The starting design is a 68-residue minibinder that sits against the bacterial REDY-like protein HapK, mainly through its third helix. All structures and binding effects described here come from computation, and none has been measured.

Target: MQRVFVMYKLKPGVSMDDYRKWSQEVDQKITPHQPGVKSFKVFEIKGAEKGTPPYQIVEDIEVESWEAWQKVVDGEGMKKVITEWNNYGDADTLIAVYGDQIEPI

Starting binder: SKREEAKKLIKELEKEIEELKKAGETEKAKIVEEEVEKLKRLLKRAEGPYMQAILLSAAEQAAKFARQ

Modelled complex:
């Protein structure tokens, strides 16, 4: 099991309300059901300790592996999500990272 | 590859910009020019499958707009 974190801003002029509705009605109906995806959580960032937060959205994705996630994003099952995401997300700001949990004792 | 498909679409868009200018479609040509500049920035950072999928989708949307 690995975790993927995806972070980005919305395009200038895109409302959070419009993004939230799309996330709930489209993204969260499709992405969690892709092969090897165990959970998919989307967070609206409300602020930072100081200044403007560097991201507006954080996605927390539990996957079987990074390789499984790469196949998901490249697959036909995600084509609608990726196509429509371009109406909302600012690709210039997108960061995706992955890793293993440092397990508690 | 999705990266190579996107490069082909960008080249086609550059040709379509010139055709739009010849046809007097100056405002549409400007919009397509701006989209091509965004696509070139994305191309520079499209190293992995995530960004390549986004790049190709954006290029396809721009091509559809230019043709309508």
């Amino acid at each position: 099991m690995q975790r993927v974190f995806v972070m980005y801003k919305l395009k200038p002029g895109v409302s959070m309300d419009d993004y939230r509705k799309w996330s709930q009605e489209v993204d969260q109906k499709i992405t969690p059901h892709q092969p090897g995806v165990k959970s998919f959580k989307v967070f609206e960032i409300k602020g930072a300790e100081k200044g403007t937060p560097p991201y507006q959205i954080v996605e927390d994705i539990e996957v079987e592996s990074w390789e499984a996630w790469q196949k998901v994003v490249d697959g036909e099952g995600m084509k609608k999500v990726i196509t429509e995401w371009n109406n909302y997300g600012d690709a210039d700001t997108l960061i995706a990272v992955y890793g293993d949990q440092i397990e508690p004792i | 590859s999705k990266r190579e498909e996107a490069k082909k679409l960008i080249k086609e868009l550059e040709k379509e910009i010139e055709e739009l200018k010849k046809a007097g479609e100056t405002e549409k040509a400007k919009i397509v020019e701006e989209e091509v500049e965004k696509l070139k920035r994305l191309l520079k950072r499209a190293e992995g499958p995530y960004m390549q999928a986004i790049l190709l989708s954006a290029a396809e949307q721009a091509a559809k707009f230019a043709r309508q």

Along helix 3, binder P49 rests on target Q70, Y50 on target V6, V73 and A96, and A53 on target I82. Binder I54 lies against target W85 and makes a backbone hydrogen bond to target N86. Binder S57 also hydrogen-bonds to N86, and Q61 to the backbone of target T83.

From helix 2, binder R41 forms a salt bridge with target D92, L42 touches target A91, and R45 hydrogen-bonds to the backbone of target A91 and L94. From helix 1, binder K2 holds target D74. Each mutant is made from the best design so far, the incumbent, and compared with it.

Is the R45E mutant expected to keep, gain or lose binding to HapK?

Result: It is likely to lose binding. Arginine's hydrogen bonds to the backbone of target A91 and L94 give way to an uncertain pose. Glutamate cannot donate such bonds, and its charge may repel target D92.

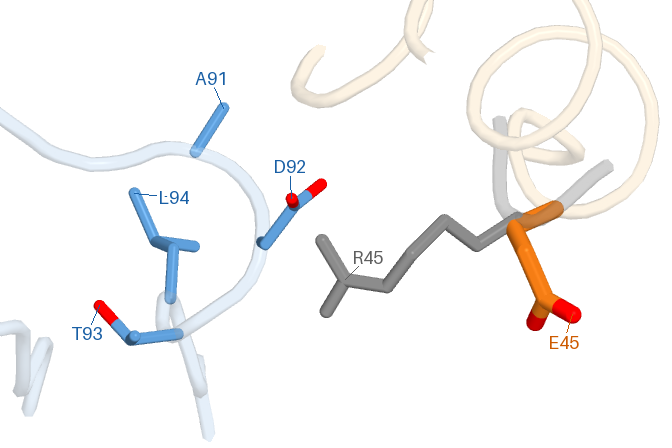
R45E is shown by target A91, D92, T93 and L94, with the old side chain gray, the new one orange and target residues blue. These views use one predicted model apiece and draw its polar contacts as dashes; some don't hold up in repeat predictions, and the text doesn't count them.

Rank A46P against the incumbent: which is predicted to bind more strongly?

Result: The incumbent is. Binder A46 sits in a loop without steady target contact, so contacts do not explain why the mutant cannot be placed reliably. Proline might distort the turn into helix 3.

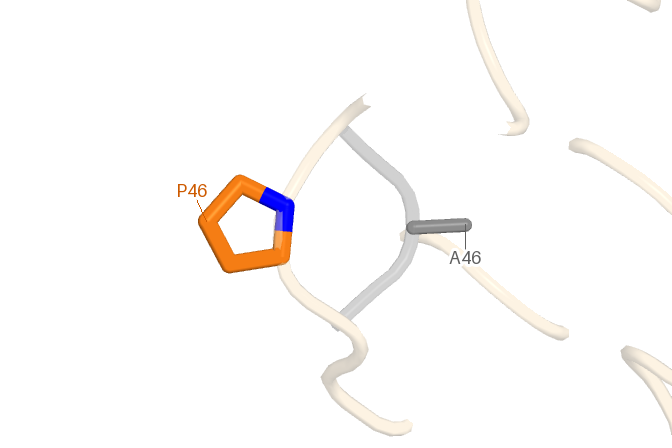
A46P is laid onto the earlier design's pose, with no target residue close enough to draw.

Is M51W a predicted upgrade for binding?

Result: No, it is a downgrade. Binder M51, in helix 3, only grazes target A91 and L94, and the mutant has no dependable pose. There may be too little room for tryptophan's rigid rings.

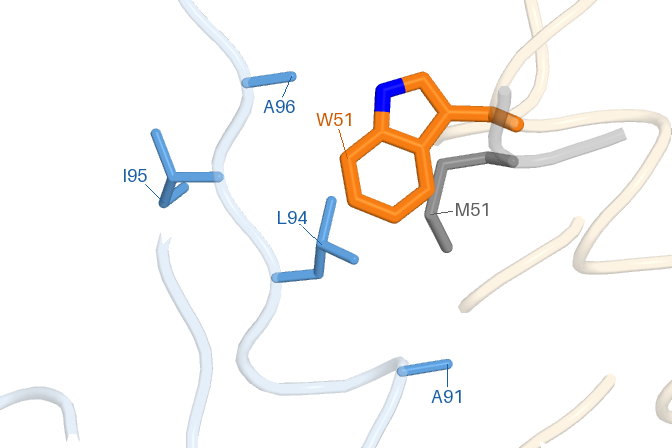
M51W is shown with target A91, L94, I95 and A96.

Could you say whether L42K is a favourable change for binding?

Result: It is predicted to be unfavourable. Leucine covers target A91, whereas lysine leaves the docking uncertain. A charged side chain is probably a poor partner for alanine's methyl group.

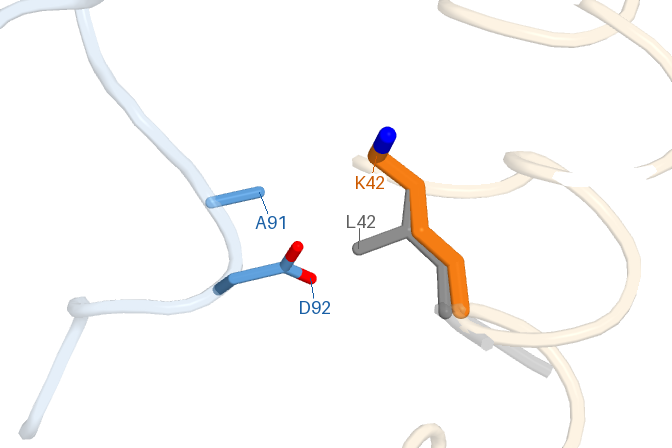
L42K appears beside target A91 and D92.

Does the K2L mutant gain or lose affinity compared with the incumbent?

Result: It loses predicted affinity. Binder K2 makes a salt bridge with target D74 and a hydrogen bond to its backbone. Leucine's side chain can do neither, which may be why no convincing pose emerges.

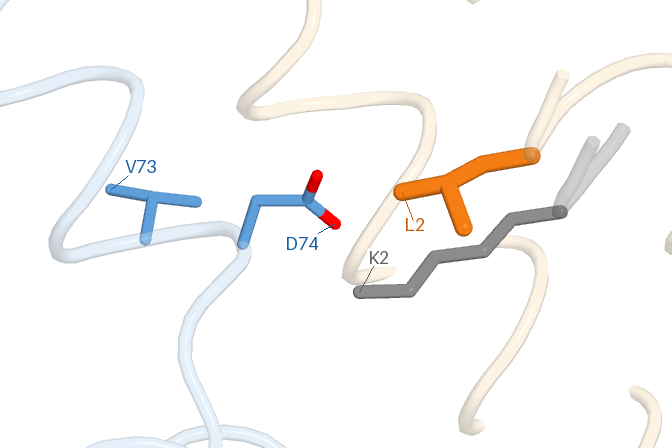
K2L is shown near target V73 and D74.

S57Y: keep or toss, binding-wise?

Result: Keep; predicted binding improves greatly, and this mutant becomes the incumbent. Serine's hydrogen bond to target N86 is exchanged for tyrosine packing against target K79, I82 and T83. The broad ring plausibly covers nonpolar surface on this helix that serine cannot reach. Elsewhere, binder I54 gains contact with target I82, binder E60 forms a salt bridge with target K79, and binder Q61 trades its hydrogen bond to T83 for packing.

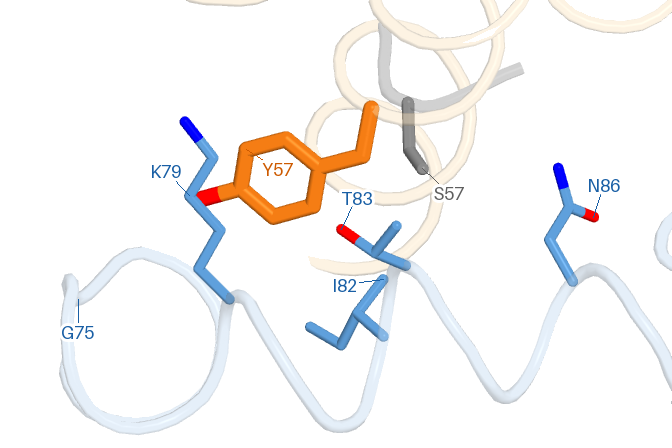
S57Y is shown with target G75, K79, I82, T83 and N86.

Should we expect P49F to keep, gain or lose binding?

Result: It is likely to lose a great deal. Binder P49 rests on target Q70, while the phenylalanine mutant finds no reliable placement. Compact, rigid proline may suit the start of helix 3 better than a large ring.

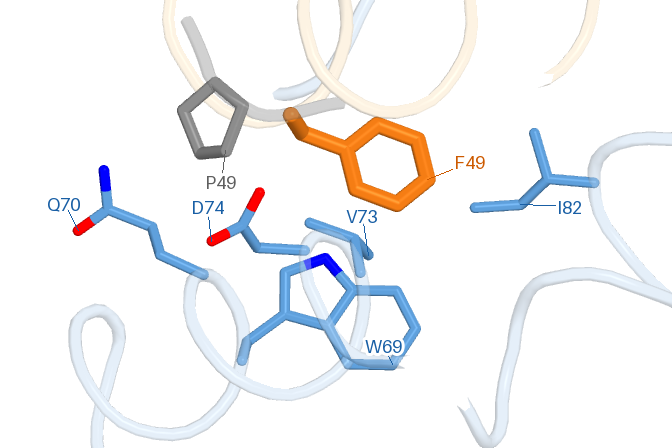
P49F is laid onto the earlier design's pose, by target W69, Q70, V73, D74 and I82.

Which should bind more strongly, Y57Q or the incumbent?

Result: The incumbent, by a wide predicted margin. The ring lying across target K79, I82 and T83 is removed, and the pose becomes doubtful. Glutamine has length, but apparently cannot replace a flat aromatic face.

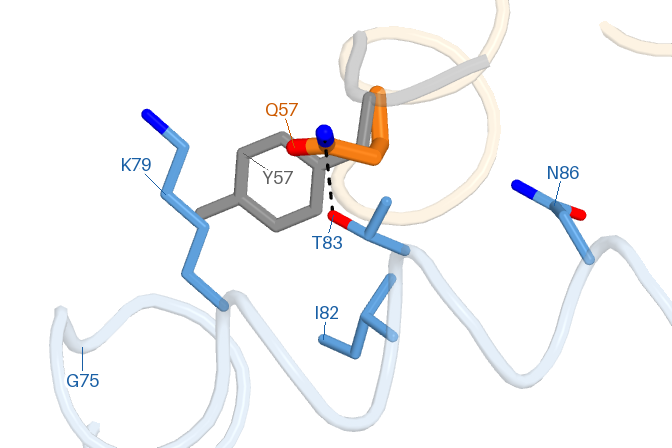
Y57Q appears with target G75, K79, I82, T83 and N86.

Is A58M an upgrade over the incumbent?

Result: No, it is a large computed downgrade. Binder A58 just brushes target N86, and with methionine the complex cannot be modelled with confidence. A longer side chain may crowd helix 3 away from the target.

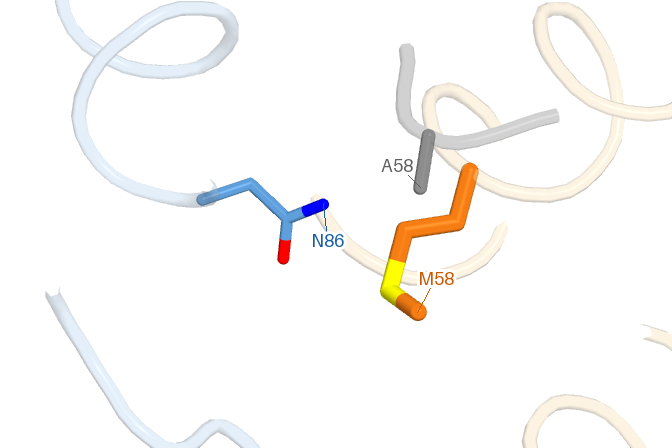
A58M is shown beside target N86.

Would R45H be favourable for binding the target?

Result: No, the prediction is unfavourable. The hydrogen bonds to the backbone of target A91 and L94 disappear, and histidine makes no lasting contact. Together with R45E, this suggests that the site needs arginine's reach and hydrogen-bond donors.

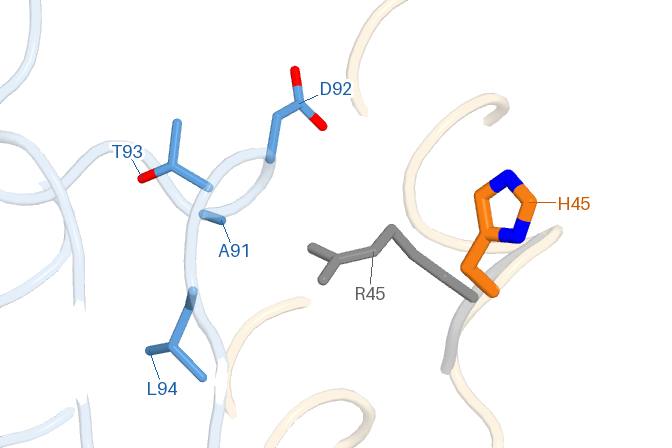
R45H is shown with target A91, D92, T93 and L94.

Does A53S gain or lose affinity for HapK?

Result: It gains predicted affinity and joins S57Y in the incumbent. Serine retains alanine's contact with target I82 and adds a hydrogen bond to the backbone of target V73. Its hydroxyl seems small enough to reach a polar partner without spoiling the fit. Binder R45 also picks up a hydrogen bond to the backbone of target D92, and binder P49 touches target D74.

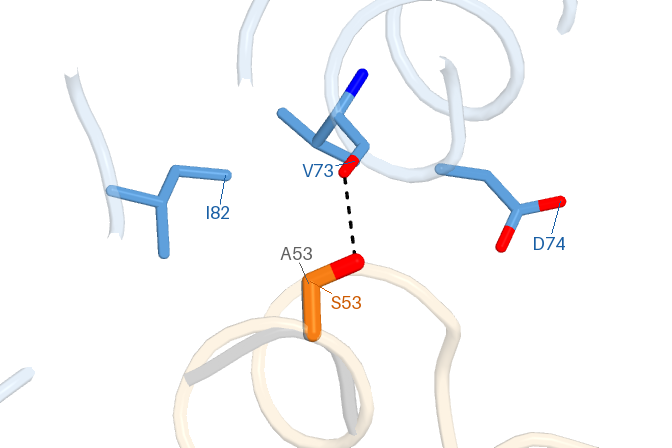
A53S appears among target V73, D74 and I82.

L42I: keep or toss?

Result: Either; predicted binding is about the same, so the incumbent retains leucine. Both side chains lie against target A91. Given the loss with lechine-to-lysine substitution, nonpolar character seems to matter more here than branching.

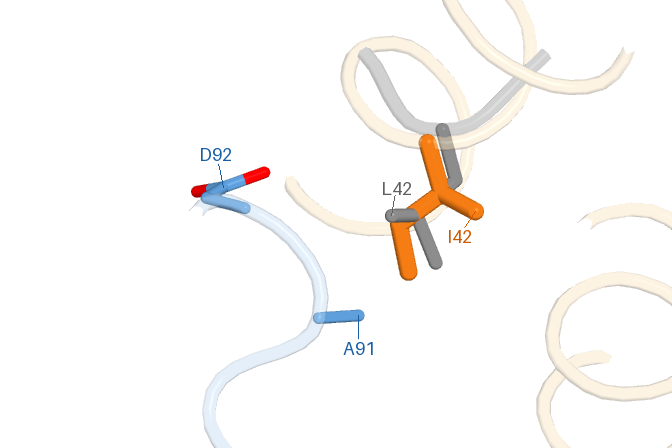
L42I is shown beside target A91 and D92.

Is the I54S mutant expected to keep, gain or lose binding?

Result: It is likely to lose binding heavily. Binder I54 nestles against target I82 and W85 and makes a backbone hydrogen bond to target N86, while the mutant has no trustworthy pose. Small, polar serine probably leaves this hydrophobic patch unfilled.

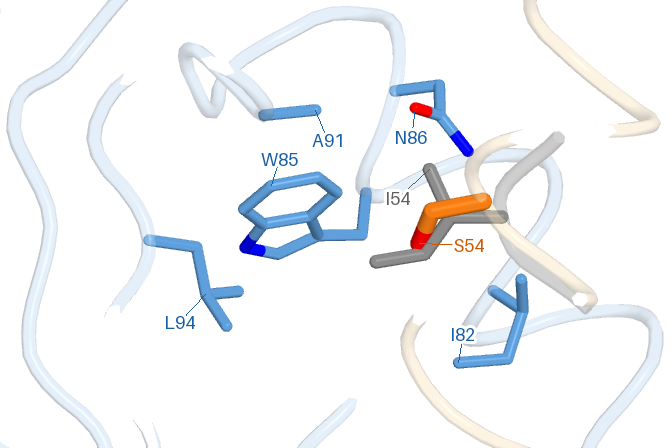
I54S is shown with target I82, W85, N86, A91 and L94.

Rank K2R against the incumbent: which looks stronger?

Result: The incumbent is predicted to bind far more strongly. Arginine preserves the salt bridge and backbone hydrogen bond with target D74, and packs against it too. Binder Y50 gains contact with target I82, while binder P49 leaves D74. These small shifts do not explain so large a loss.

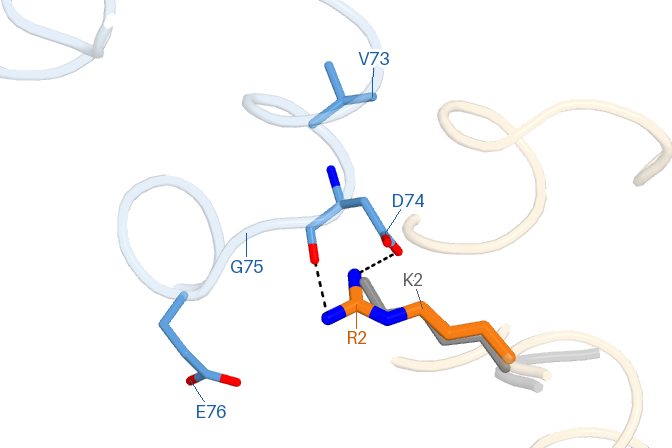
K2R appears near target V73, D74, G75 and E76.

Is Y50L an upgrade for binding?

Result: Yes, it is a predicted upgrade, carried forward with A53S/S57Y. Tyrosine contacts target V6 and V73, whereas leucine contacts target V73 and L94, and binder P49 loses its touch on target D74. A smaller aliphatic side chain may fit this nonpolar patch more comfortably, with no hydroxyl to accommodate.

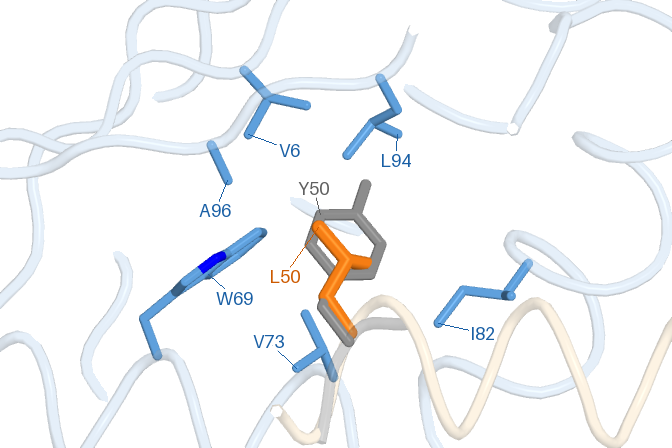
Y50L is shown with target V6, W69, V73, I82, L94 and A96.

Could you say whether Y57V favours binding?

Result: It is predicted to be strongly unfavourable. Of target K79, I82 and T83, valine reaches only T83. Binder I54 also loses its packing on I82, and binder Q61 on T83. With serine and glutamine also trailing tyrosine, the ring's broad coverage looks important.

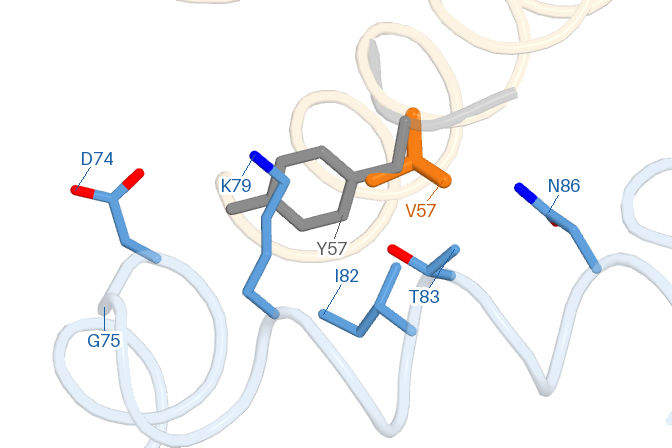
Y57V is shown with target D74, G75, K79, I82, T83 and N86.

Does P49I gain or lose affinity relative to the incumbent?

Result: Its computed affinity falls sharply. Isoleucine meets target V6, W69 and V73 in place of proline's contact with target Q70, an exchange that does not itself explain the drop. As with P49F, losing proline may alter how helix 3 is seated.

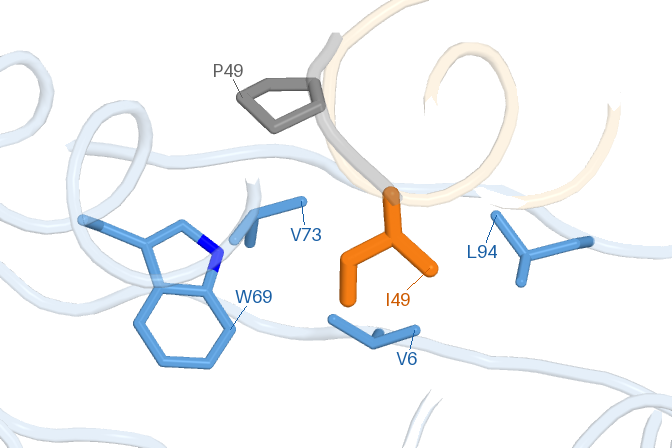
P49I is shown by target V6, W69, V73 and L94, with the old binder laid onto the new pose.

K2R, now alongside Y50L: keep or toss?

Result: Toss; predicted binding worsens. Arginine retains lysine's bonds to target D74, packs against it and adds a hydrogen bond to the backbone of target V73. Binder P49, L50 and M51 gain contacts with target V73, V6 and L94, respectively. Again the contacts do not account for the loss, so a busier interface need not be a better one.

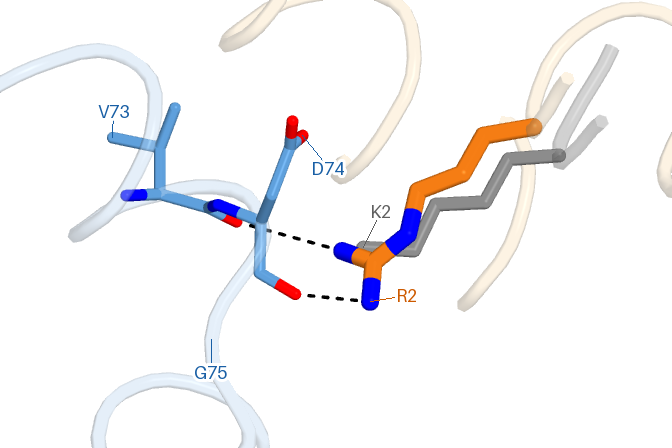
K2R is shown beside target V73, D74 and G75.

The best design overall is Y50L/A53S/S57Y, which has a confidently modelled interface and is predicted to bind far better than the start.

Final binder: SKREEAKKLIKELEKEIEELKKAGETEKAKIVEEEVEKLKRLLKRAEGPLMQSILLYAAEQAAKFARQ

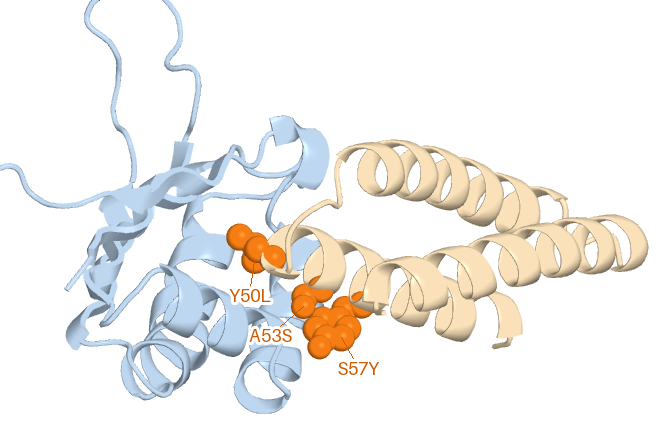
The whole final complex shows the target in pale blue, the binder in pale orange and the side chains that differ from the start as orange spheres.

Against HapK, the predictions favour an interface carried by binder helix 3. They prefer tyrosine at 57 across target K79, I82 and T83, isoleucine at 54 against target I82 and W85, and leucine at 50 on target V73 and L94. Smaller residues suit the positions around them: proline at 49, serine at 53 to bond with the backbone of target V73, and alanine at 58.

Beyond that helix, they favour binder K2 at target D74, binder R45 at the backbone of target A91 and L94, and leucine or isoleucine at binder position 42. Salt bridges from binder R41 and E60 to target D92 and K79 are present but untested. On the binder, the predictions argue against added bulk at 51 or 58, proline at 46, lysine at 42, serine at 54, losing the ring at 57, and replacing P49, R45 or K2, even when K2 becomes the similarly charged arginine.